An exposed phenylalanine, standing out from a helix among leucines, marks this site on the target, an ACT domain-containing protein. The binder is a nanobody. All structures and outcomes here are computed, and none has been measured.

Target: MNSTFFRGAWPYAVLDPGEKLPLWAGPAVLLSVTRTQAETTVVCQEENVPAGITCNRSWRCLRVGGVLDFSQTGILSSLTAPLAEEGIPVYVLSTFSTDLILIKEKDLFLAMLALTRSGNRVFSENGQEWLP

Starting nanobody: QVQLVESGGGLVQAGGSLRLSCAASGFTYSPLGTHWYRQAPGKEREWVAAIDNRYGSGHYADSVKGRFTISRDNAKNTVYLQMNSLKPEDTAVYYCNVFSLDEYYELLQYWGQGTQVTVSS

Predicted complex (target, then binder):
């Protein structure tokens, strides 16, 4: 599977339930807002998050390549299973056409190794293949 | 200017040992990890081992597990590959590959010029 890392870091910030989307969350190349009765979670560019906001920082974002068909199976697991075997935590966001996998910066080296060793191809945003 | 210098290659009889070194200097950004690759004549480059520079965990190709050990000396900014129980099949040029992130979180890769390991039967 061909996949591409976005530039930059992507914090996992938590806000009170029902809190309106803060102005600081955008503009961004990636903005994700997930709301439950318990919390509102925002993923955005790390530079946007103000001091004092509770957040888990230093996530990198891997976009699964191509446009995923809803009838396809096993595509996400082909990426997440090698990471799990190495004990690497992930956070997954799904869009209409693809999945986004967030991986901690500290785990990036091992993640890239695990992904490429399992037959996946990983690229930087400028198109350079990682571990050719 | 980043420099990677491999050393420690040579000629050794089967069953023998060598220790390869990859000394790194000139990094503006701390390396994330180091790989060893090898390439024998007429073959594709093969991944051998890797060490995560932050946590120091080593990982190995199946063909070298139990025989090779990768380690890092943080004070010397040097990664070692201890190769024991060498076989003629281990004959290759060995390369270190180091990568890091720049200030824009772009992935940067660096390669050494290689060191020859020859294992005679």
């Amino acid at each position: 599977m061909n996949s591409t890392f976005f530039r930059g870091a992507w914090p996992y910030a938590v806000l009170d339930p029902g809190e309106k989307l803060p102005l600081w969350a955008g503009p961004a190349v990636l903005l994700s807002v997930t709301r439950t009765q318990a919390e509102t979670t925002v993923v955005c560019q790390e530079e946007n998050v103000p001091a004092g906001i509770t957040c888990n920082r230093s996530w990198r974002c891997l976009r699964v390549g191509g446009v995923l068909d809803f009838s396809q199976t096993g595509i996400l697991s082909s990426l997440t299973a090698p990471l799990a075997e190495e004990g690497i935590p992930v956070y997954v966001l799904s869009t209409f056409s693809t999945d986004l996998i967030l991986i901690k910066e500290k785990d990036l080296f091992l993640a890239m190794l695990a992904l490429t060793r399992s037959g996946n191809r990983v690229f930087s945003e400028n198109g350079q293949e990682w571990l050719p | 200017q980043v420099q990677l210098v491999e050393s420690g290659g040579g000629l050794v009889q089967a069953g023998g040992s060598l220790r390869l070194s990859c000394a790194a200097s000139g990094f503006t950004y701390s390396p994330l990890g180091t790989h060893w690759y090898r390439q024998a004549p007429g073959k594709e480059r093969e991944w051998v081992a890797a060490i995560d520079n932050r946590y120091g965990s080593g990982h190995y190709a199946d063909s070298v597990k139990g025989r090779f050990t990768i380690s890092r000396d943080n004070a010397k900014n040097t990664v070692y590959l201890q190769m024991n129980s060498l076989k003629p099949e281990d004959t290759a040029v060995y390369y270190c590959n180091v990568f890091s992130l720049d200030e824009y979180y772009e992935l940067l890769q660096y390669w050494g010029q290689g060191t020859q390991v020859t294992v005679s039967s």

Numbering runs sequentially along each chain, following no antibody scheme. That phenylalanine is the target's Phe109, initially surrounded by the binder's Leu32, His35, Ala50 and Phe99. CDR2 and framework Trp47 lie along the same helix, while CDR3 reaches the target's Arg7, Arg60 and Trp130. Each design mutates the incumbent, the best nanobody so far.

The first design has alanine in place of Thr34, which grazes target Phe109, and tyrosine in place of Asp52, which rests on target Leu110. Were the binder to take on both, the predicted result would be weaker binding. No reliable pose emerges, so crowding by the tyrosine is only a guess.

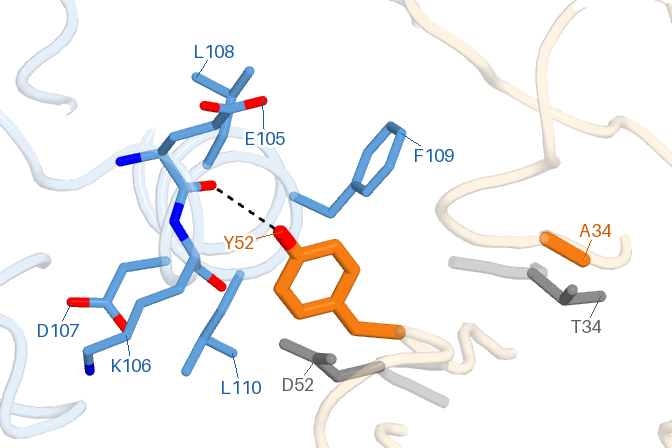
Tyrosine at 52 and alanine at 34 near target Phe109 and Leu110, with old side chains gray, new ones orange and target residues blue. Here and below, any dashes link polar atoms that lie close in one sampled model; the text goes by what most predictions agree on, which may be fewer bonds.

Next come isoleucine in place of Leu32, which leans on target Phe109, and glutamate in place of Gln109, which skims the target's tail around Trp130. The short version: binding is predicted to be far worse. The complex cannot be placed confidently; branching near the backbone might spoil the fit, or the acid might repel target Glu129.

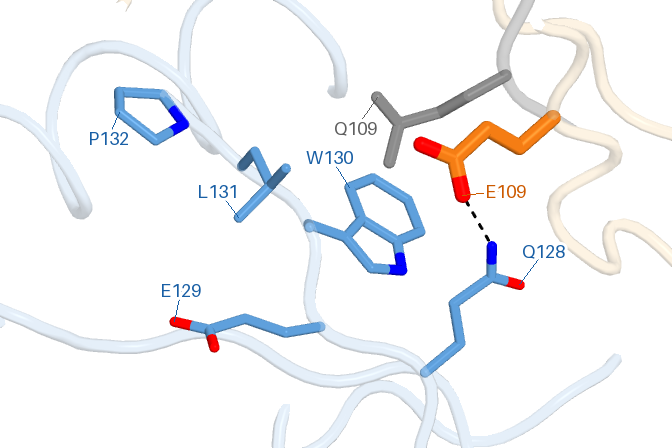
Glutamate in place of Gln109, beside target Gln128 through Pro132.

Another design puts glycine in place of Ser57, which brushes target Leu110, and arginine in place of Glu106, which forms a salt bridge with target Arg7. This variant is predicted to associate less readily than the incumbent. Its pose is uncertain, though reversing the charge opposite an arginine is a plausible cause.

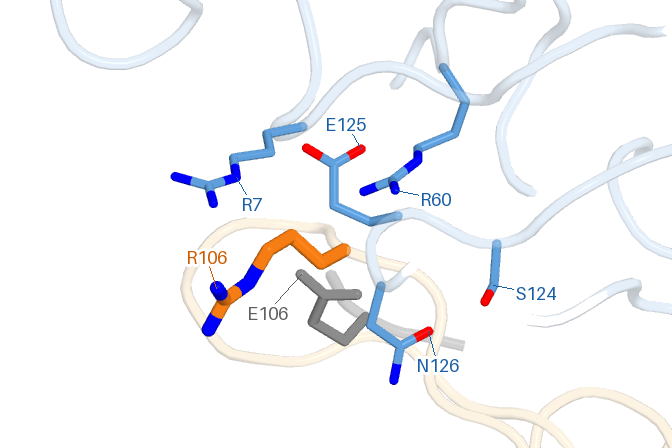
Arginine in place of Glu106, near target Arg7 and Glu125.

Now take tyrosine in place of His35, glutamate in place of Tyr104 and serine in place of Leu108. The histidine contacts target Phe109 and Leu131, the old tyrosine skims target Arg7 and Gly8, and the leucine has no steady partner. With these, the binder would be expected to lose affinity. There is no dependable structure to assign blame, and the starting nanobody stays.

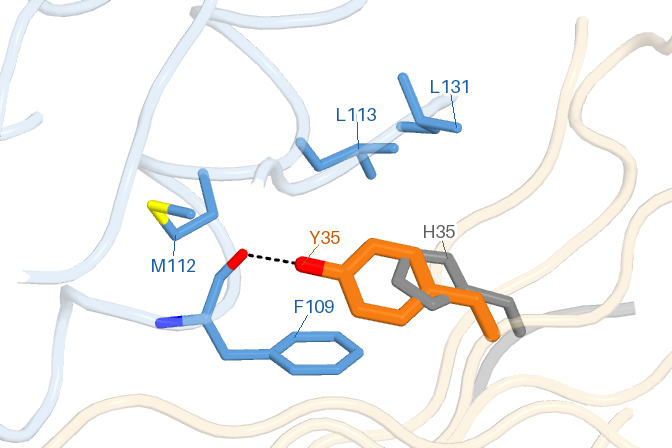
Tyrosine in place of His35, near target Phe109 and Leu131.

Within CDR3, methionine goes in place of Phe99, which lies against target Phe109 and Trp130, and glutamine in place of Tyr105, which covers target Gly8, Ala9 and Arg60. In short, predicted binding is better, and this becomes the incumbent. Met99 keeps the old partners and adds target Met112, perhaps because a flexible chain reaches where a ring cannot. Gln105 hydrogen-bonds to the backbone of target Ala9, while its own backbone bonds to target Gly8 and Arg60. Either mutation could be responsible.

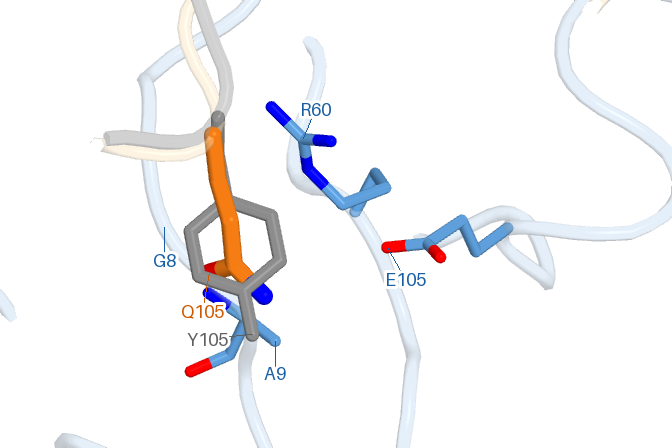
Glutamine in place of Tyr105, beside target Gly8, Ala9 and Arg60.

On that background come lysine in place of Glu106, now close to the like charge of target Glu125, and tyrosine in place of Leu108, which grazes target Trp130. The modelled variant associates less readily than the incumbent. Both new residues make only glancing contact, Asp52 leaves target Leu110, and Gln105 trades its bond to target Ala9 for one to target Arg60. A positive charge may be unwelcome so near target Arg7.

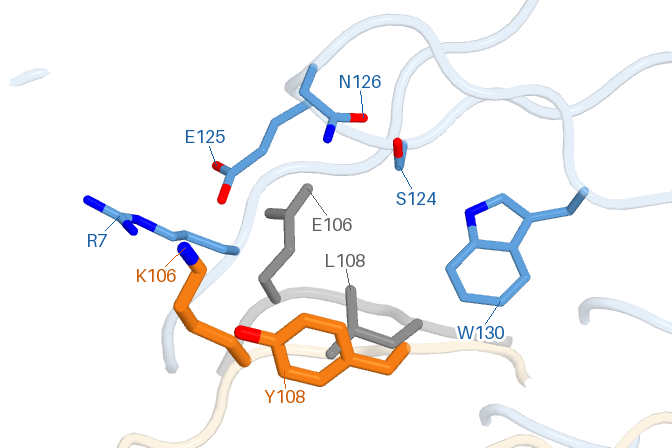
Lysine at 106 and tyrosine at 108, near target Arg7, Glu125 and Trp130.

Tyrosine in place of Leu108 returns, with glutamine in place of that same Glu106 and asparagine in place of Ser57, at the edge of target Leu110. Were the binder to adopt these, predicted binding would hardly change, so they are dropped. Gln106 meets target Arg7, Asn57 has no steady partner, and Gln105 loses some contact with target Gly8 and Ala9. The tyrosine seems tolerable, which casts suspicion on the preceding lysine.

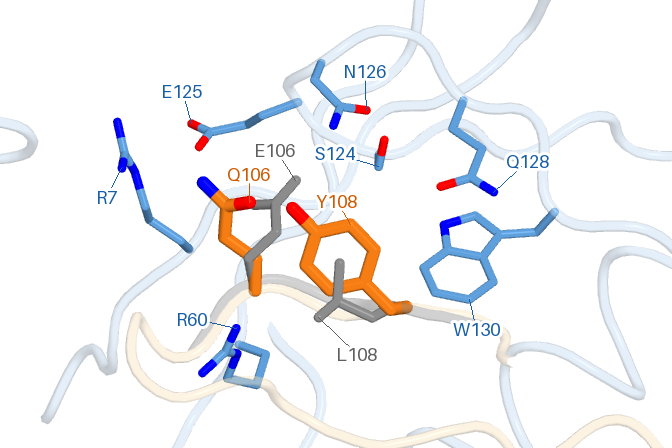
Glutamine at 106 and tyrosine at 108, near target Arg7 and Trp130.

Over the helix, arginine goes in place of Gly33, which just reaches target Phe109, and threonine in place of Asp52, which sits against target Phe109 and Leu110. The prediction, briefly: far worse binding. No convincing pose is found; there may be no room for arginine, or the aspartate may matter.

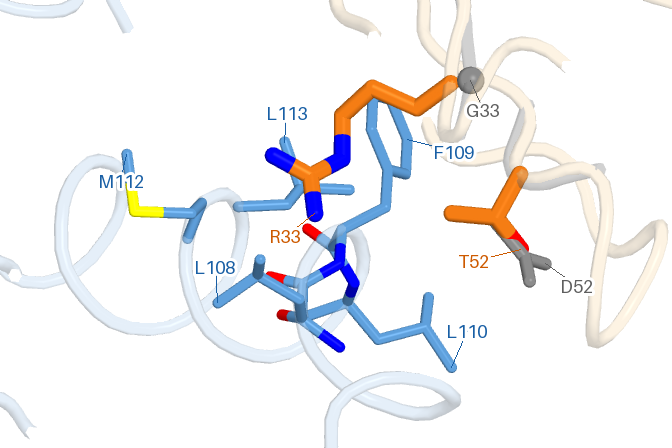
Arginine at 33 and threonine at 52, laid onto the earlier design's pose near target Phe109 and Leu110.

Then come tryptophan in place of Leu32, methionine in place of Tyr55 and proline in place of His59. The leucine contacts target Leu108 and Phe109, the tyrosine hydrogen-bonds to target Lys106 and Asp107, and the histidine covers target Leu110 and Leu113. The variant is expected to associate far less readily. Without a trustworthy pose, added bulk, lost hydrogen bonds and a proline-strained strand all remain candidates.

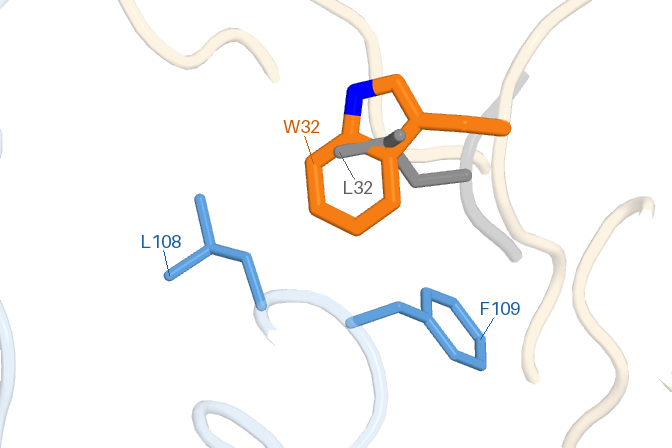
Tryptophan in place of Leu32, by target Leu108 and Phe109.

Consider lysine in place of Tyr104, still skimming target Arg7 and Gly8, and arginine in place of Gln109, which touches target Trp130 and bonds to the backbone of target Glu129. Taking these on would leave computed binding about the same, and the incumbent stands. Lys104 remains peripheral. Arg109 shifts the hydrogen bond to target Leu131 and lies against it, while the binder's Trp111 loses that leucine, apparently an even trade.

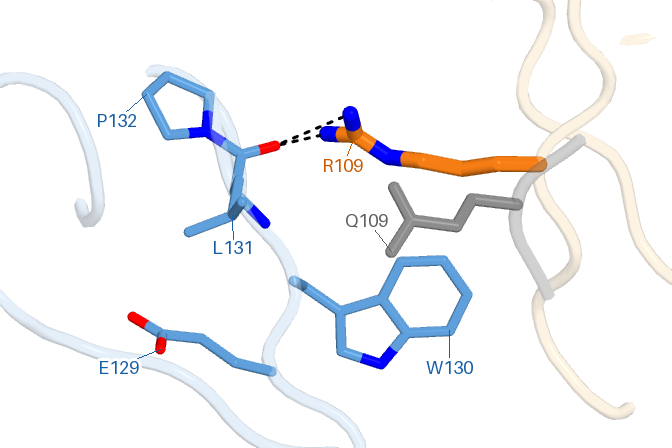
Arginine in place of Gln109, alongside target Glu129, Trp130 and Leu131.

A design with shorter side chains has aspartate in place of Glu106, near target Glu125, and asparagine in place of Gln109, on target Glu129 and Trp130. The short version: no real change predicted, and neither is kept. Asp106 forms a salt bridge with target Arg7 and bonds to the backbone of target Glu125. Hydrogen bonds to target Glu129, Asp107 and Ala9 disappear, however, which may cancel the gain.

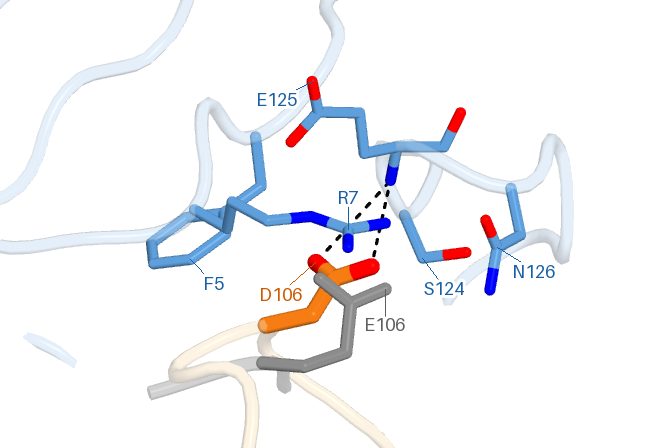
Aspartate in place of Glu106, near target Arg7, Ser124 and Glu125.

Aspartate next goes in place of each of Tyr104, Gln105 and Glu106, which respectively skim target Arg7, bond to target Gly8, Ala9 and Arg60, and neighbour target Glu125. This variant is predicted to associate more readily and becomes the incumbent. Asp105 keeps the backbone bond to target Gly8 and forms a salt bridge with target Arg60. Asp106 lies against target Arg7 and bonds to the backbone of target Glu125, while Asp104 hardly engages. An acidic loop plausibly suits these arginines, though no single aspartate can claim the credit.

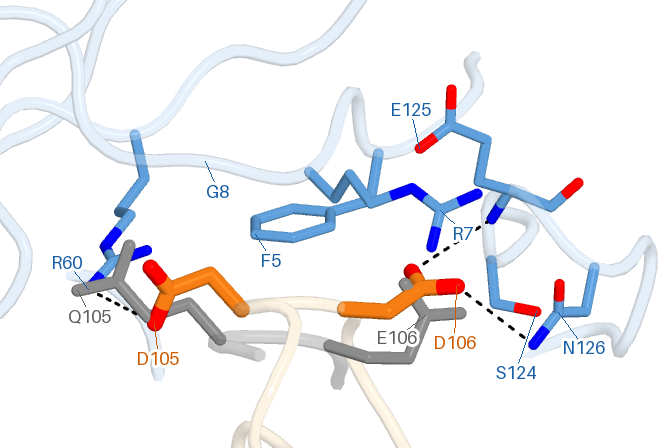
Aspartates in place of Gln105 and Glu106, near target Arg7, Arg60 and Glu125.

The following design has serine in place of Arg54, which lies against target Lys106, and alanine in place of Leu108, still grazing target Trp130. Were the binder to take on both, predicted binding would improve, so both are carried forward. Ser54 keeps the lysine contact and hydrogen-bonds to its backbone, Ala108 stays marginal, and Asp106 gains a bond to the backbone of target Asn126. Removing a positive charge beside a lysine may help, although the alanine could contribute too.

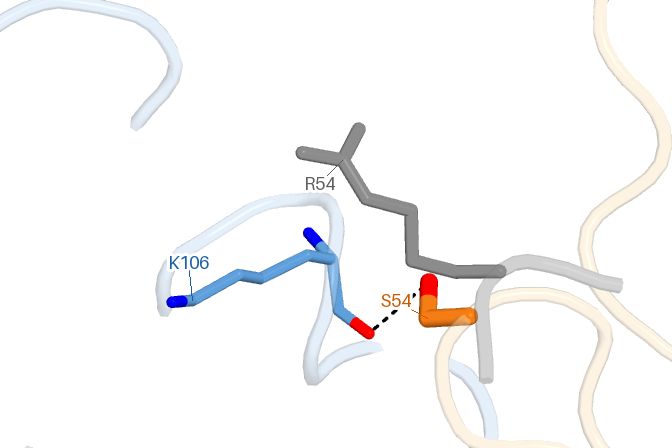
Serine in place of Arg54, beside target Lys106.

Now lysine goes in place of Thr34, at the fringe of target Phe109, and tyrosine in place of Asp105, the partner of target Gly8 and Arg60. In brief, binding is expected to stay about level, and the incumbent remains. Tyr105 gives up the salt bridge and backbone bond, but framework Tyr37 bonds to the backbone of target Leu131 and Pro132. That may compensate, and the salt bridge appears dispensable here.

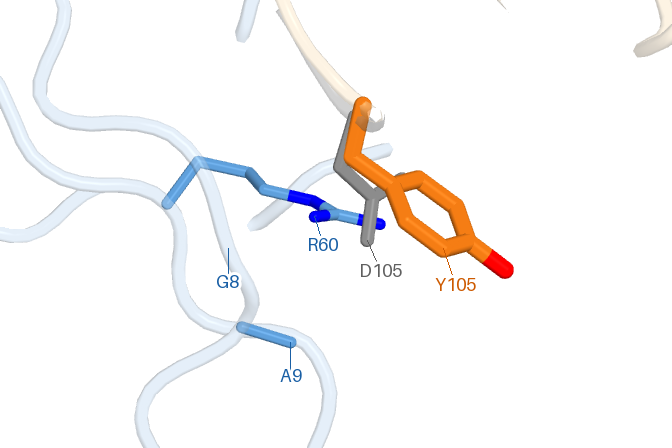
Tyrosine in place of Asp105, near target Gly8, Ala9 and Arg60.

Another pairing is valine in place of Leu32, on target Leu108 and Phe109, and asparagine in place of Asp106, which touches target Arg7 and bonds to the backbone of target Glu125 and Asn126. The variant is computed to associate less readily. Val32 no longer reaches target Leu108, Asn106 only brushes target Asn126, and Leu101 loses target Phe5 and Glu105. Shorter reach and lost hydrogen bonds could both contribute.

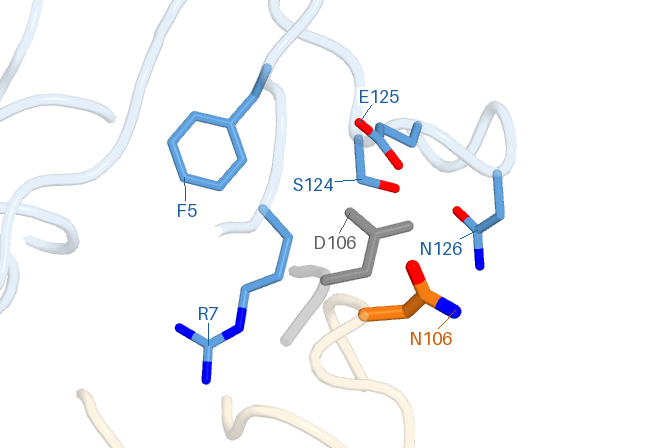
Asparagine in place of Asp106, near target Arg7, Glu125 and Asn126.

Next are leucine in place of Asp52, on target Phe109 and Leu110, tyrosine in place of Asp106, against the target's Glu125 loop, and tryptophan in place of Ala108, just reaching target Trp130. Adopting them would bring a large predicted loss of binding. No credible pose results, though replacing two closely engaged aspartates with bulkier, uncharged residues looks a likely cause.

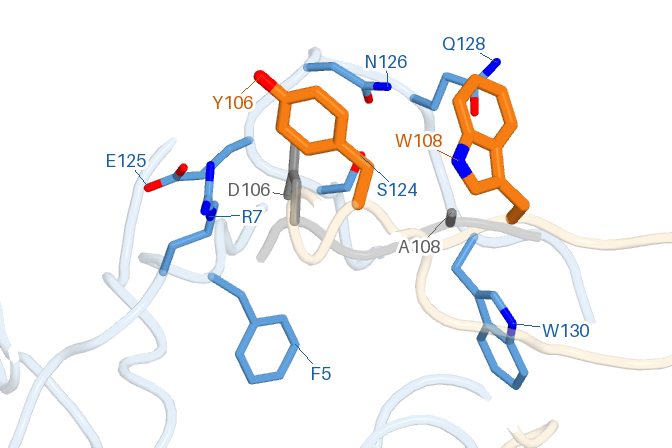
Tyrosine at 106 and tryptophan at 108, near target Arg7, Glu125 and Trp130.

Take leucine in place of Met99, which contacts target Phe109, Met112 and Trp130, and asparagine in place of Gln109, also on that tryptophan. The short version: predicted binding is much the same, and neither is retained. Both keep their partners, and Asn109 adds a bond to the backbone of target Glu129. Leucine seems able to fill the same hydrophobic space as methionine.

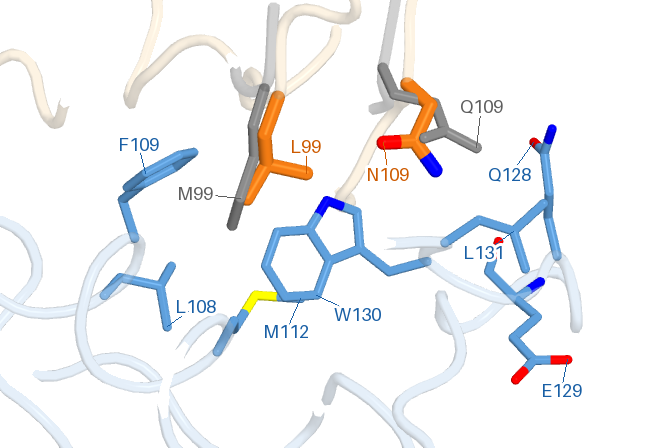
Leucine at 99 and asparagine at 109, near target Phe109, Met112 and Trp130.

A further design has phenylalanine in place of Leu32 and tyrosine in place of Asp52, both neighbours of target Phe109, with glutamate in place of Leu101, which contacts target Phe5 and Glu105. It is predicted to associate far less readily than the incumbent. The pose is unresolved, but the rings may crowd the helix, and the acid may repel target Glu105.

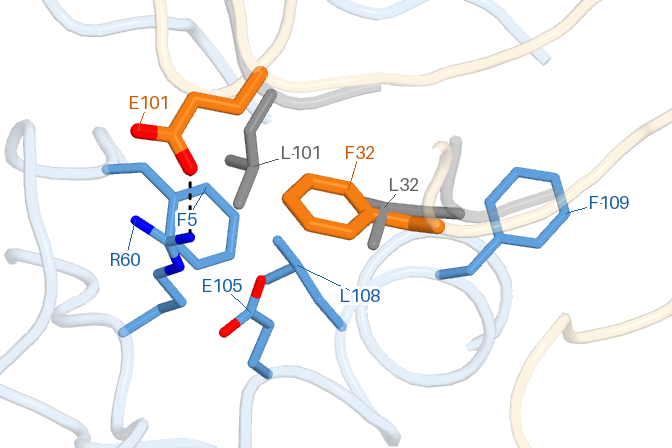
Glutamate at 101 and phenylalanine at 32, near target Phe5, Glu105 and Phe109.

The best design overall therefore carries Ser54, Met99, Asp104, Asp105, Asp106 and Ala108. It is predicted to bind far better than the starting nanobody, with moderate confidence in the modelled interface.

Its sequence: QVQLVESGGGLVQAGGSLRLSCAASGFTYSPLGTHWYRQAPGKEREWVAAIDNSYGSGHYADSVKGRFTISRDNAKNTVYLQMNSLKPEDTAVYYCNVMSLDEDDDLAQYWGQGTQVTVSS

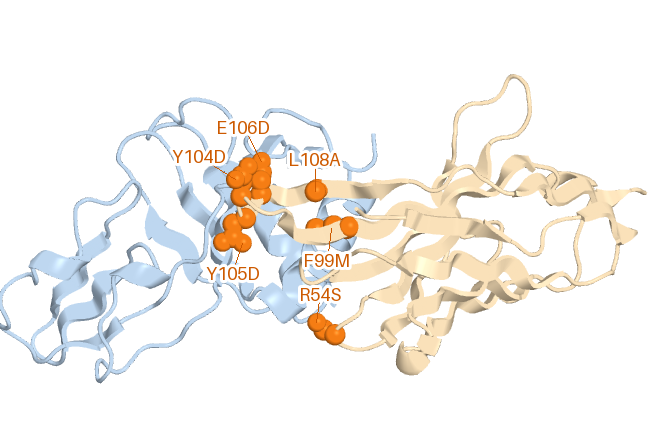
The whole final complex, target pale blue and binder pale orange, with side chains that differ from the start as orange spheres.

The predictions favor a close fit around target Phe109 and its helix, supplied by the binder's Leu32, His35, Trp47, Ala50, Asp52, Tyr55 and His59. Methionine or leucine at 99 spans target Phe109, Met112 and Trp130, with the binder's Leu101 and Leu107 extending the hydrophobic surface. At the rim, they favor short polar side chains: serine at 54 by target Lys106, and aspartates in CDR3 near target Arg7 and Arg60, with Asp106 also bonding to the target's backbone. Binder positions 104, 105 and 108 appear more forgiving.

What they disfavor is a positive charge at binder position 106 and disturbance over the helix. Every design that replaces Leu32 or Asp52 has weaker predicted binding, though always alongside other mutations, so keeping both is prudent even though neither is tested alone.